# Reshaping a nanobody against a bacterial cupin

A tryptophan lies on one strand of our target, with an isoleucine, a valine and acidic side chains for company. The target is a bacterial cupin type-2 domain-containing protein, and the binder is a nanobody whose third binding loop, CDR3, reaches toward that tryptophan.

The target sequence: MKNLFDKKNIDWSKEISEILATGSNVRVERIVSTGQSSPKDFWYDQEEFEWVCVIQGEGIIDWADGARRTLKVGDWVLISPHEKHRVSSTTKEPPCIWLAFFWKE

The starting nanobody: QVQLQESGGGLVQPGGSLRLSCAASGLTFSYNDMGWFRQAPGKEREFVAMIAYGGTSADYADSVKGRFTISRDNGKNTVYLQMDSLKPEDTAVYYCAAVRHSHFPSYGADQYDSWGQGTQVTVSS

The two are predicted to dock like this:
Amino acid sequence: MKNLFDKKNIDWSKEISEILATGSNVRVERIVSTGQSSPKDFWYDQEEFEWVCVIQGEGIIDWADGARRTLKVGDWVLISPHEKHRVSSTTKEPPCIWLAFFWKE
Amino acid sequence: QVQLQESGGGLVQPGGSLRLSCAASGLTFSYNDMGWFRQAPGKEREFVAMIAYGGTSADYADSVKGRFTISRDNGKNTVYLQMDSLKPEDTAVYYCAAVRHSHFPSYGADQYDSWGQGTQVTVSS
Repeated sequence: MKNLFDKKNIDWSKEISEILATGSNVRVERIVSTGQSSPKDFWYDQEEFEWVCVIQGEGIIDWADGARRTLKVGDWVLISPHEKHRVSSTTKEPPCIWLAFFWKE
Repeated sequence: QVQLQESGGGLVQPGGSLRLSCAASGLTFSYNDMGWFRQAPGKEREFVAMIAYGGTSADYADSVKGRFTISRDNGKNTVYLQMDSLKPEDTAVYYCAAVRHSHFPSYGADQYDSWGQGTQVTVSS
């Protein structure tokens, strides 16, 4: 039985990502963060759409335009290609678990 | 399996320039943050630069800021390190490293999952 809340694959020194499924232009990832935060003015800019949901803990996403979302369990966002964003904070106890779908048109 | 291969090292005089390349295979390159580390004899491997997947943001060790530039070409599965104004203290074996997808930049050697074999850079009169 595969379970998104599995307590395996936790690394307290870094975020761990696991690919759960792939298609031609899509991948599904389970991502476990353990209290990490991004440096000021460091931004990700990706070619993919990213739909991402928090399923345990909490995470905060910042956008370069000043927008900010605190995601609690069940909250999700859609990040469009080239939206500059970062994860500015994640909970450590409990670890923040993300379910993410990445795709290109 | 992930394979990284550095090239472009060599002997150069102080004040000179070199461009290192790192070719990646066996991984989906666009899903990876990429980094350069260096190791001088008798010292631990130290962070030089990293570039986020997607290529927009990069960060540098203080000792190389303003002199080194990291870049990536996802179409060629290659990351580059342009090294200008080289100094004798830049002499080291330079290693390319990769870590799959991260919300966060990685600065510690222990955070990177894949490593190249290294290329020697020697800065000497």

Residues are numbered sequentially along each chain, not by an antibody scheme. All structures and outcomes here are computed, not measured, with each sequence change judged by how a model rates the predicted interface. Every mutant is built from, and compared with, the best design so far, which we call the incumbent.

## Lysine in place of Phe104

Can lysine replace this CDR3 ring? Phe104 rests against the target's Glu15, Gln36, Ser37, Ser38 and Val87, and its backbone hydrogen-bonds to Tyr44.

The substitution is predicted to weaken binding. Lysine keeps the backbone bond and the contacts from Gln36 to Ser38, but loses Glu15 and Val87. A thin, charged chain probably fills this space less well than a ring.

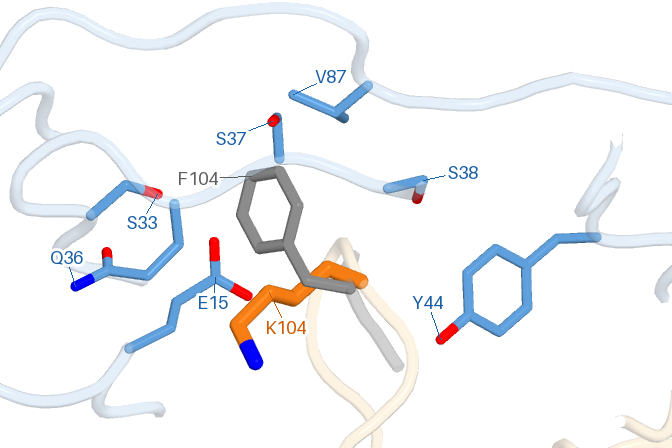
Lysine in place of Phe104 near the target's Glu15, Ser38 and Val87, with the old side chain gray, the new one orange and target residues blue. Throughout, dashed lines are the polar contacts of just the one model drawn; the discussion ignores those that don't recur across predictions.

## Phenylalanine in place of His103 and Pro105, methionine in place of Tyr107

What does a greasier CDR3 do? His103 hydrogen-bonds to the target's Glu15 and Ser38 and nestles against Ile31, Val87 and Trp98. Pro105 touches the target's Pro39 and Phe42, and Tyr107 leans on Pro39.

Predicted affinity is lower. Phe103 keeps the nonpolar contacts but has no side-chain bond to Glu15, Phe105 only grazes the target, and Met107 finds no lasting partner. Any of these losses could be responsible.

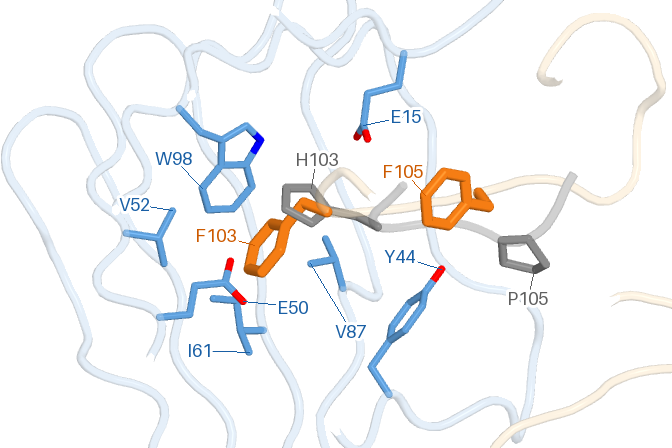
Phenylalanine in place of His103 and Pro105, with the target's Glu15, Tyr44, Val87 and Trp98.

## Phenylalanine in place of Tyr53, aspartate in place of Ser57, arginine in place of Phe104

Can CDR2 and CDR3 change together? Tyr53 lies against the target's Tyr44 and hydrogen-bonds to Gln46. Ser57 meets the target's Phe42 and the backbone of Trp43, while Phe104 sits between Val87 and the Gln36 loop.

Predicted affinity falls sharply, and the model cannot place the nanobody reliably. Putting a charge at 104 again is a plausible cause, but the substitutions cannot be separated.

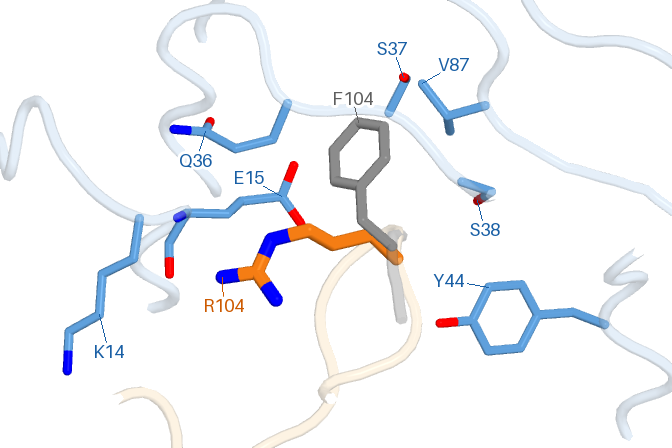
Arginine in place of Phe104, with the target's Glu15, Gln36, Ser38 and Val87.

## Proline in place of His103

Does a rigid residue suit this spot? His103 uses both backbone and side chain to bond to the target's Glu15, while reaching Trp98.

Proline is predicted to weaken binding greatly, and no trustworthy pose emerges. It lacks a backbone NH and has little reach, so it may disrupt both the bonding and the packing.

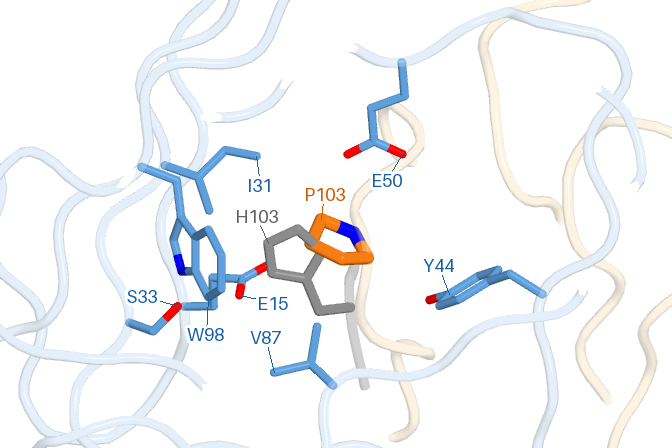
Proline in place of His103, with the target's Glu15, Ile31, Val87 and Trp98.

## Glycine in place of Ser57

Does position 57 need a side chain? Ser57 touches the target's Phe42 and hydrogen-bonds to the backbone of Trp43.

Predicted affinity is about the same, and the incumbent stays. Glycine only brushes those residues, suggesting that serine's contacts contribute little here.

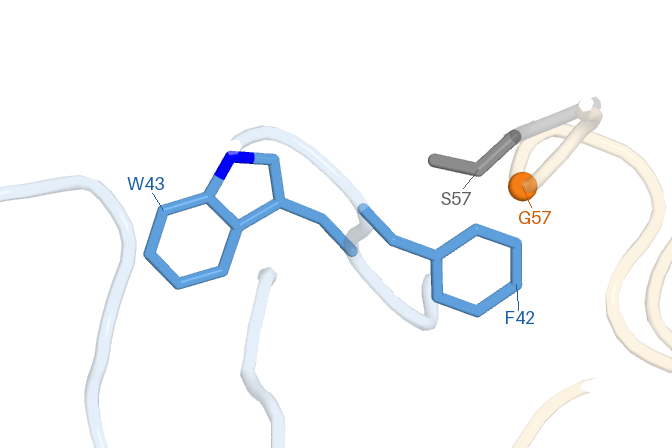
Glycine in place of Ser57, beside the target's Phe42 and Trp43.

## Arginine in place of Ala52, methionine in place of Tyr107, tryptophan in place of Gln111

How does this trio fare? Ala52 tucks against the target's Phe42 and Tyr44, Tyr107 covers Pro39, and Gln111 lies along Lys14.

The mutant is predicted to bind far more weakly, and its placement is uncertain. Arginine may be too large for alanine's niche, though it is not tested alone.

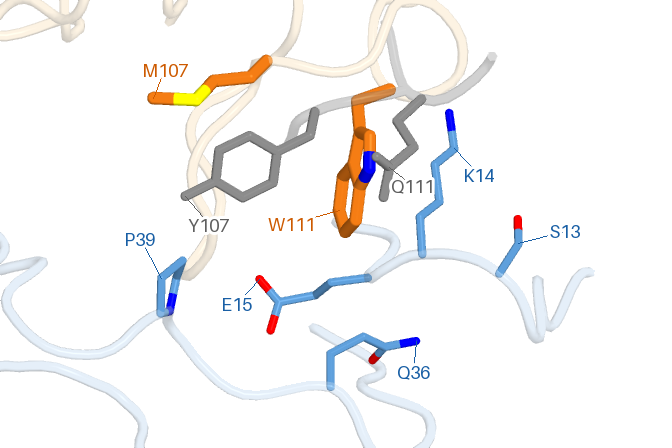
Tryptophan in place of Gln111 and methionine in place of Tyr107, with the target's Lys14 and Pro39.

## Leucine in place of Met50

Will another nonpolar residue do? Met50, in CDR2, rests on the target's Phe42.

Predicted binding is essentially unchanged, so methionine stays. Leucine makes the same contact, and either side chain seems adequate against the ring.

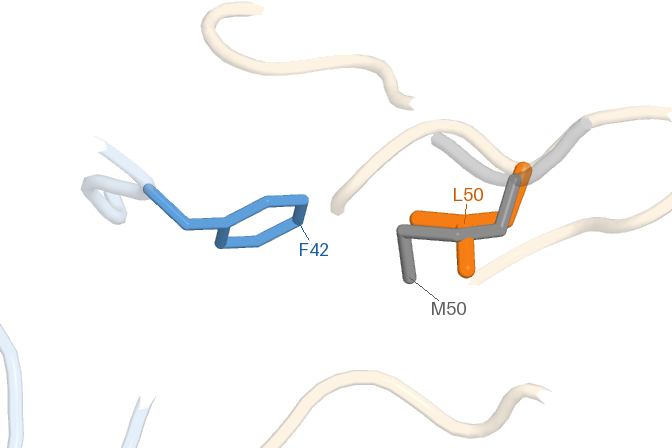
Leucine in place of Met50, against the target's Phe42.

## Threonine in place of Ser57

Is there room for an extra methyl group? Ser57 sits against the target's Phe42 and bonds to the Trp43 backbone.

Predicted affinity holds level, and serine is retained. Threonine preserves both interactions, as its similar hydroxyl would suggest. The binder's Asp33 loses its hydrogen bond to the target's Tyr44 at no evident net cost.

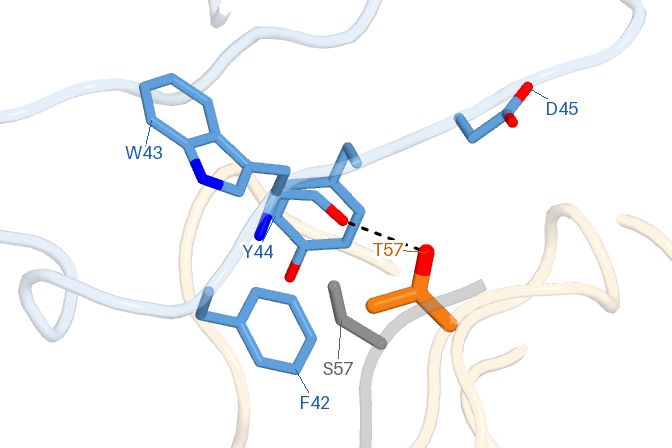
Threonine in place of Ser57, with the target's Phe42, Trp43 and Tyr44.

## Aspartate in place of Tyr31

Can a charge pair stand in for packing? Tyr31, in CDR1, lies against the target's Arg27.

There is no real change in predicted affinity, so tyrosine remains. Aspartate forms a salt bridge with Arg27 but also approaches the target's Glu48, where repulsion may offset the gain.

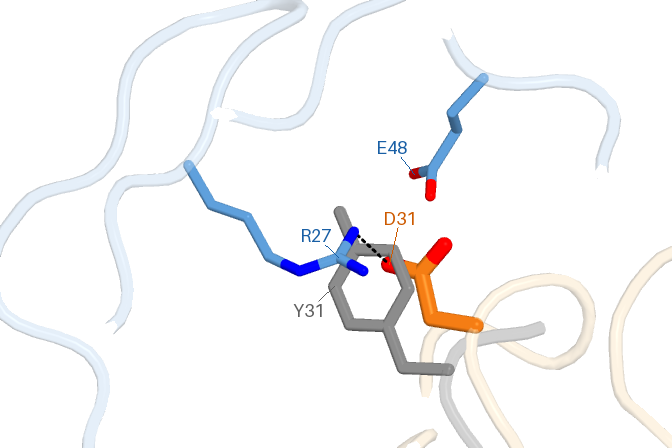
Aspartate in place of Tyr31, with the target's Arg27 and Glu48.

## Tyrosine in place of Asp33

Would a ring fit here? Asp33, also in CDR1, hydrogen-bonds to the target's Tyr44.

Tyrosine is predicted to weaken binding, and the model settles on no dependable pose. The bond looked dispensable in the Thr57 mutant, so crowding is the likelier explanation.

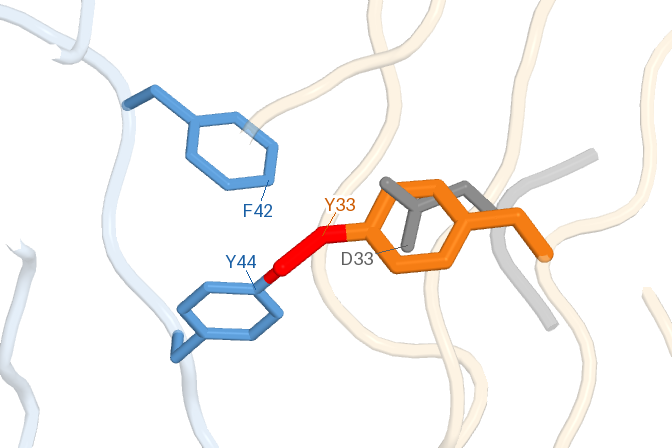
Tyrosine in place of Asp33, near the target's Phe42 and Tyr44.

## Arginine in place of Thr56

What does a long, positive side chain do in CDR2? Thr56 touches and hydrogen-bonds to the target's Asp45.

The substitution is predicted to strengthen binding, and this mutant becomes the incumbent. Arginine stays against Asp45 and extends to the target's His82, while the binder's Ser57 gains a bond to the Asp45 backbone. Both reach and charge plausibly suit this acidic loop.

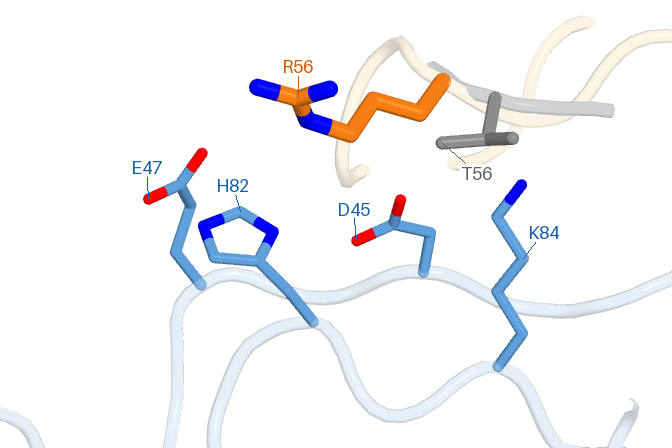
Arginine in place of Thr56, with the target's Asp45, Glu47 and His82.

## Tyrosine in place of Asn32, phenylalanine in place of Arg100, tryptophan in place of Gln111

Can the interface take three more aromatics? Asn32 has no lasting target contact. Arg100 touches the target's Ile19, and Gln111 lies along Lys14, bonding to it through the backbone.

Predicted affinity is higher, and all three substitutions are carried forward. Phe100 spreads across the target's Ser17, Ile19 and Glu29, Trp111 keeps the Lys14 contacts, and Tyr32 still has no steady partner. Broader packing at 100 is a reasonable guess, but no substitution can be credited alone.

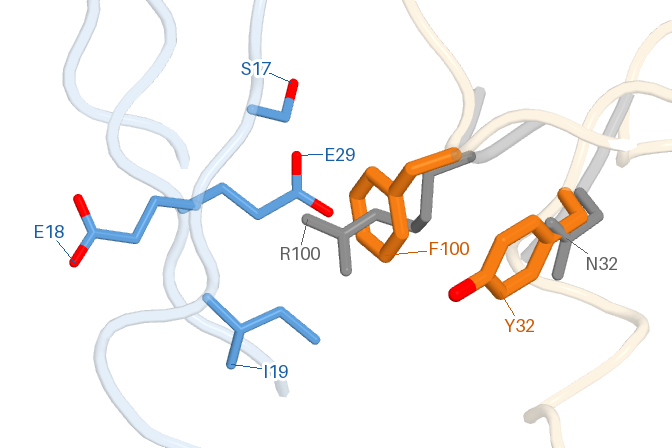
Phenylalanine in place of Arg100 and tyrosine in place of Asn32, with the target's Ser17, Ile19 and Glu29.

## Phenylalanine in place of Ser57

Would a ring pair with the target's Phe42? Ser57 now touches that residue and bonds to the backbones of Trp43 and Asp45.

This mutant has lower predicted affinity. Phe57 meets Phe42 but loses the hydrogen bonds. The binder's Met50 and Asp59 also lose Phe42, and Arg56 loses the target's His82. Since glycine was tolerated earlier, bulk displacing the neighbors is the likelier problem.

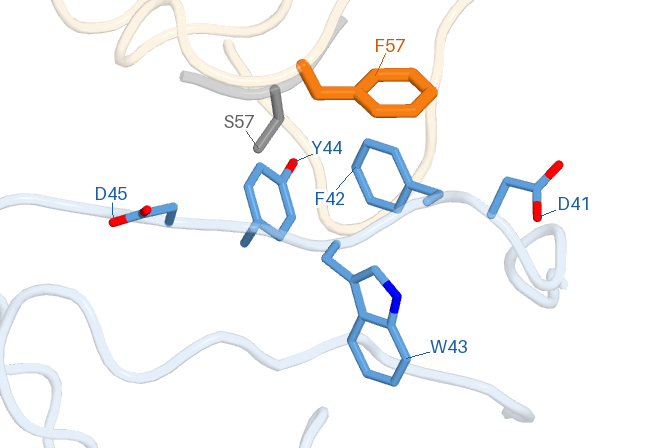
Phenylalanine in place of Ser57, with the target's Phe42, Trp43 and Asp45.

## Aspartate in place of Tyr31, in the current incumbent

How does this substitution behave in new surroundings? Tyr31 now rests on the target's Ile19 as well as Arg27.

This time it is predicted to weaken binding severely. Aspartate hardly reaches either residue, and the earlier salt bridge is absent. The ring may now have more packing to lose, a reminder that a neutral result belongs to the design in which it was found.

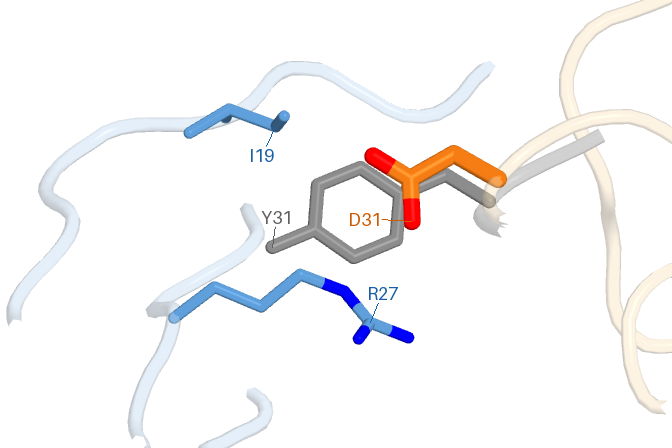
Aspartate in place of Tyr31, with the target's Ile19 and Arg27.

## Leucine in place of Ser102

Does side-chain size matter here? Ser102 touches the target's Glu15, and its backbone bonds to Tyr44.

Predicted affinity barely moves, and serine stays. Leucine keeps both contacts, which suggests that this position works mainly through its backbone.

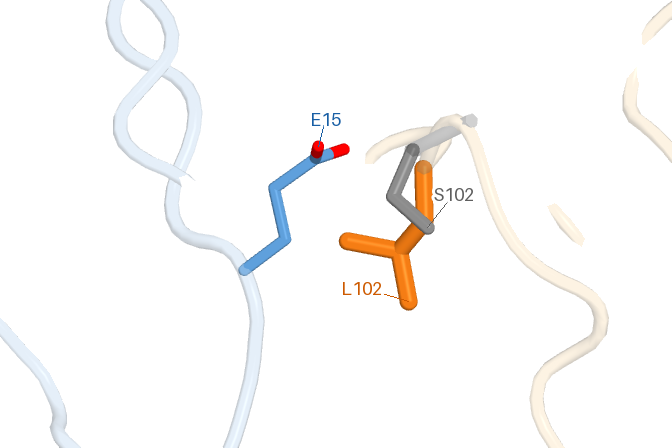
Leucine in place of Ser102, beside the target's Glu15.

## Arginine in place of His103

How does a full positive charge fare here? His103 now hydrogen-bonds to the target's Glu15 and Glu50, touches Ile31 and Val87, and makes backbone bonds to Glu15, Ser38 and Tyr44.

Arginine is predicted to strengthen binding, giving a new incumbent. Despite dropping several hydrogen bonds, it forms a salt bridge with Glu15 and lies against Ile31, Val87 and Trp98. A long chain with a charged tip seems to satisfy both sides of this partly greasy, partly acidic pocket.

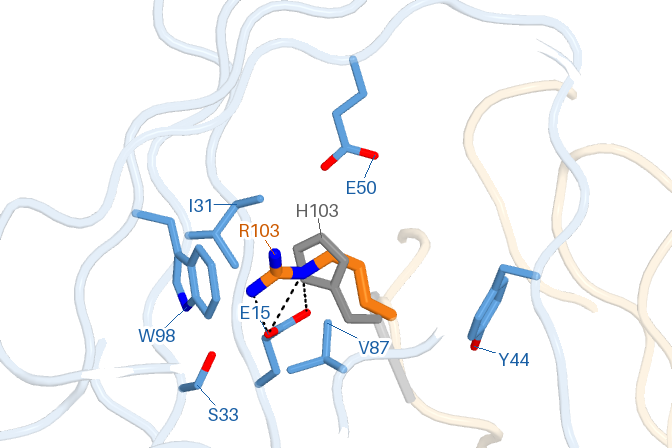
Arginine in place of His103, with the target's Glu15, Ile31, Val87 and Trp98.

## Lysine in place of Arg56, valine in place of Phe100, phenylalanine in place of Tyr107

Are these side chains interchangeable with smaller ones? Arg56 touches the target's Asp45 and His82 and by now forms a salt bridge with Glu47. Phe100 covers the target's Ser17, Ile19 and Glu29, and Tyr107 meets Pro39.

Predicted affinity is much lower. Lys56 lacks the salt bridge and Val100 misses Glu29, while Phe107 keeps Pro39. The binder's His101 also loses its bonds to the target's Arg27 and Glu29. Shorter reach at 56 or 100 could explain this, but neither is isolated.

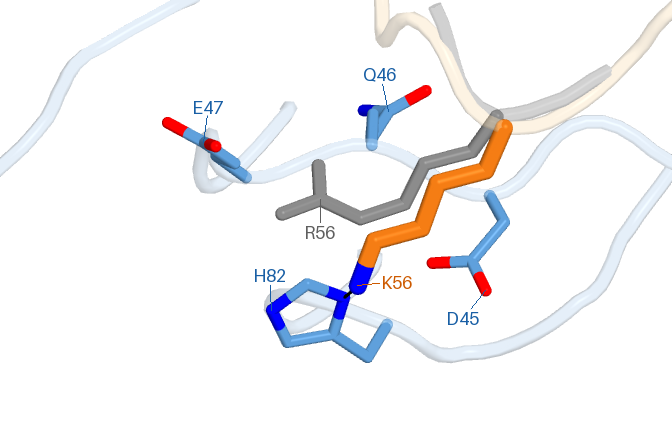
Lysine in place of Arg56, with the target's Asp45, Glu47 and His82.

## Asparagine in place of Arg103

Can a neutral hydrogen bonder do the same job? Arg103 pairs with the target's Glu15 and contacts Ile31, Val87 and Trp98.

Asparagine is predicted to weaken binding. It still hydrogen-bonds to Glu15 and touches Val87, but gives up the salt bridge, Ile31 and Trp98. Length and charge both appear useful.

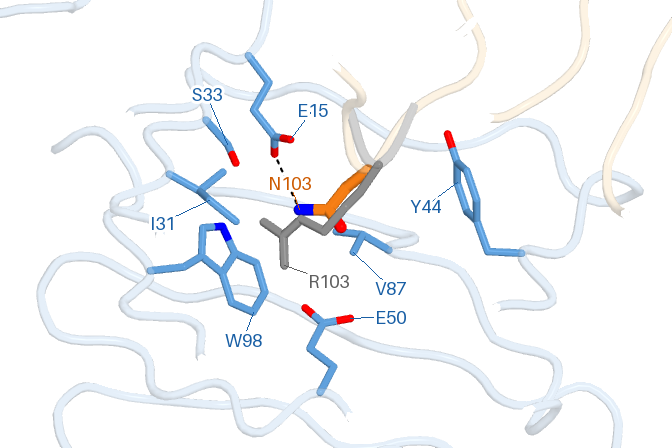
Asparagine in place of Arg103, with the target's Glu15, Ile31, Val87 and Trp98.

## Phenylalanine in place of Ala58

Can a larger residue make more of a glancing contact? Ala58, in CDR2, only skims the target's Phe42.

Predicted binding stays about level, and alanine is kept. The new ring also just grazes Phe42, so this position probably lies outside the working interface.

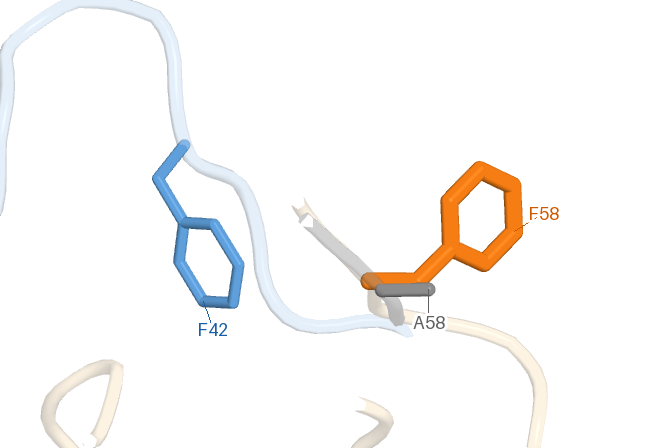
Phenylalanine in place of Ala58, near the target's Phe42.

## What this target wants

The best design overall carries Tyr32, Arg56, Phe100, Arg103 and Trp111. Its predicted affinity is far higher than the starting nanobody's, and its interface is modelled with confidence.

The final sequence: QVQLQESGGGLVQPGGSLRLSCAASGLTFSYYDMGWFRQAPGKEREFVAMIAYGGRSADYADSVKGRFTISRDNGKNTVYLQMDSLKPEDTAVYYCAAVFHSRFPSYGADWYDSWGQGTQVTVSS

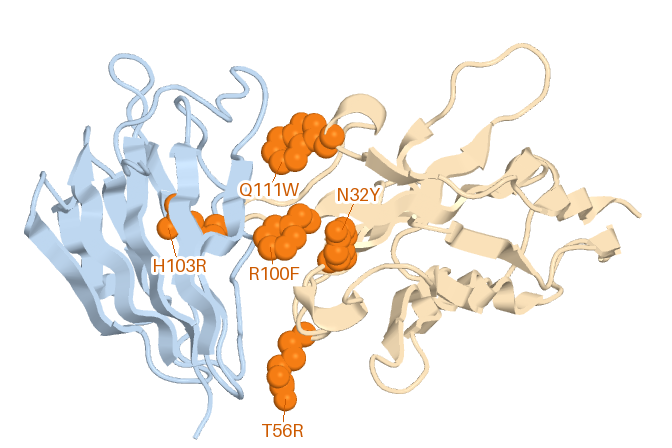
The final complex, with the target pale blue, the binder pale orange and side chains that differ from the start as orange spheres.

The predictions favor an interface centered on CDR3. Binder position 103 does best with arginine, which pairs with the target's Glu15 while reaching Ile31, Val87 and Trp98. Position 104 favors its phenylalanine against Val87 and the Gln36 loop. In CDR2, arginine at 56 suits the target's Asp45, Glu47 and His82.

Around the target's Ile19, the predictions favor keeping the binder's Tyr31, with Phe100 supported only as part of a group. Binder positions 50, 58 and 102 tolerate the nonpolar replacements tried, and 57 should stay small.

The changes to avoid, by these predictions, are proline or asparagine at 103, positive charge at 104, a large ring at 33 or 57, and aspartate at 31 once the tyrosine there rests on the target's Ile19.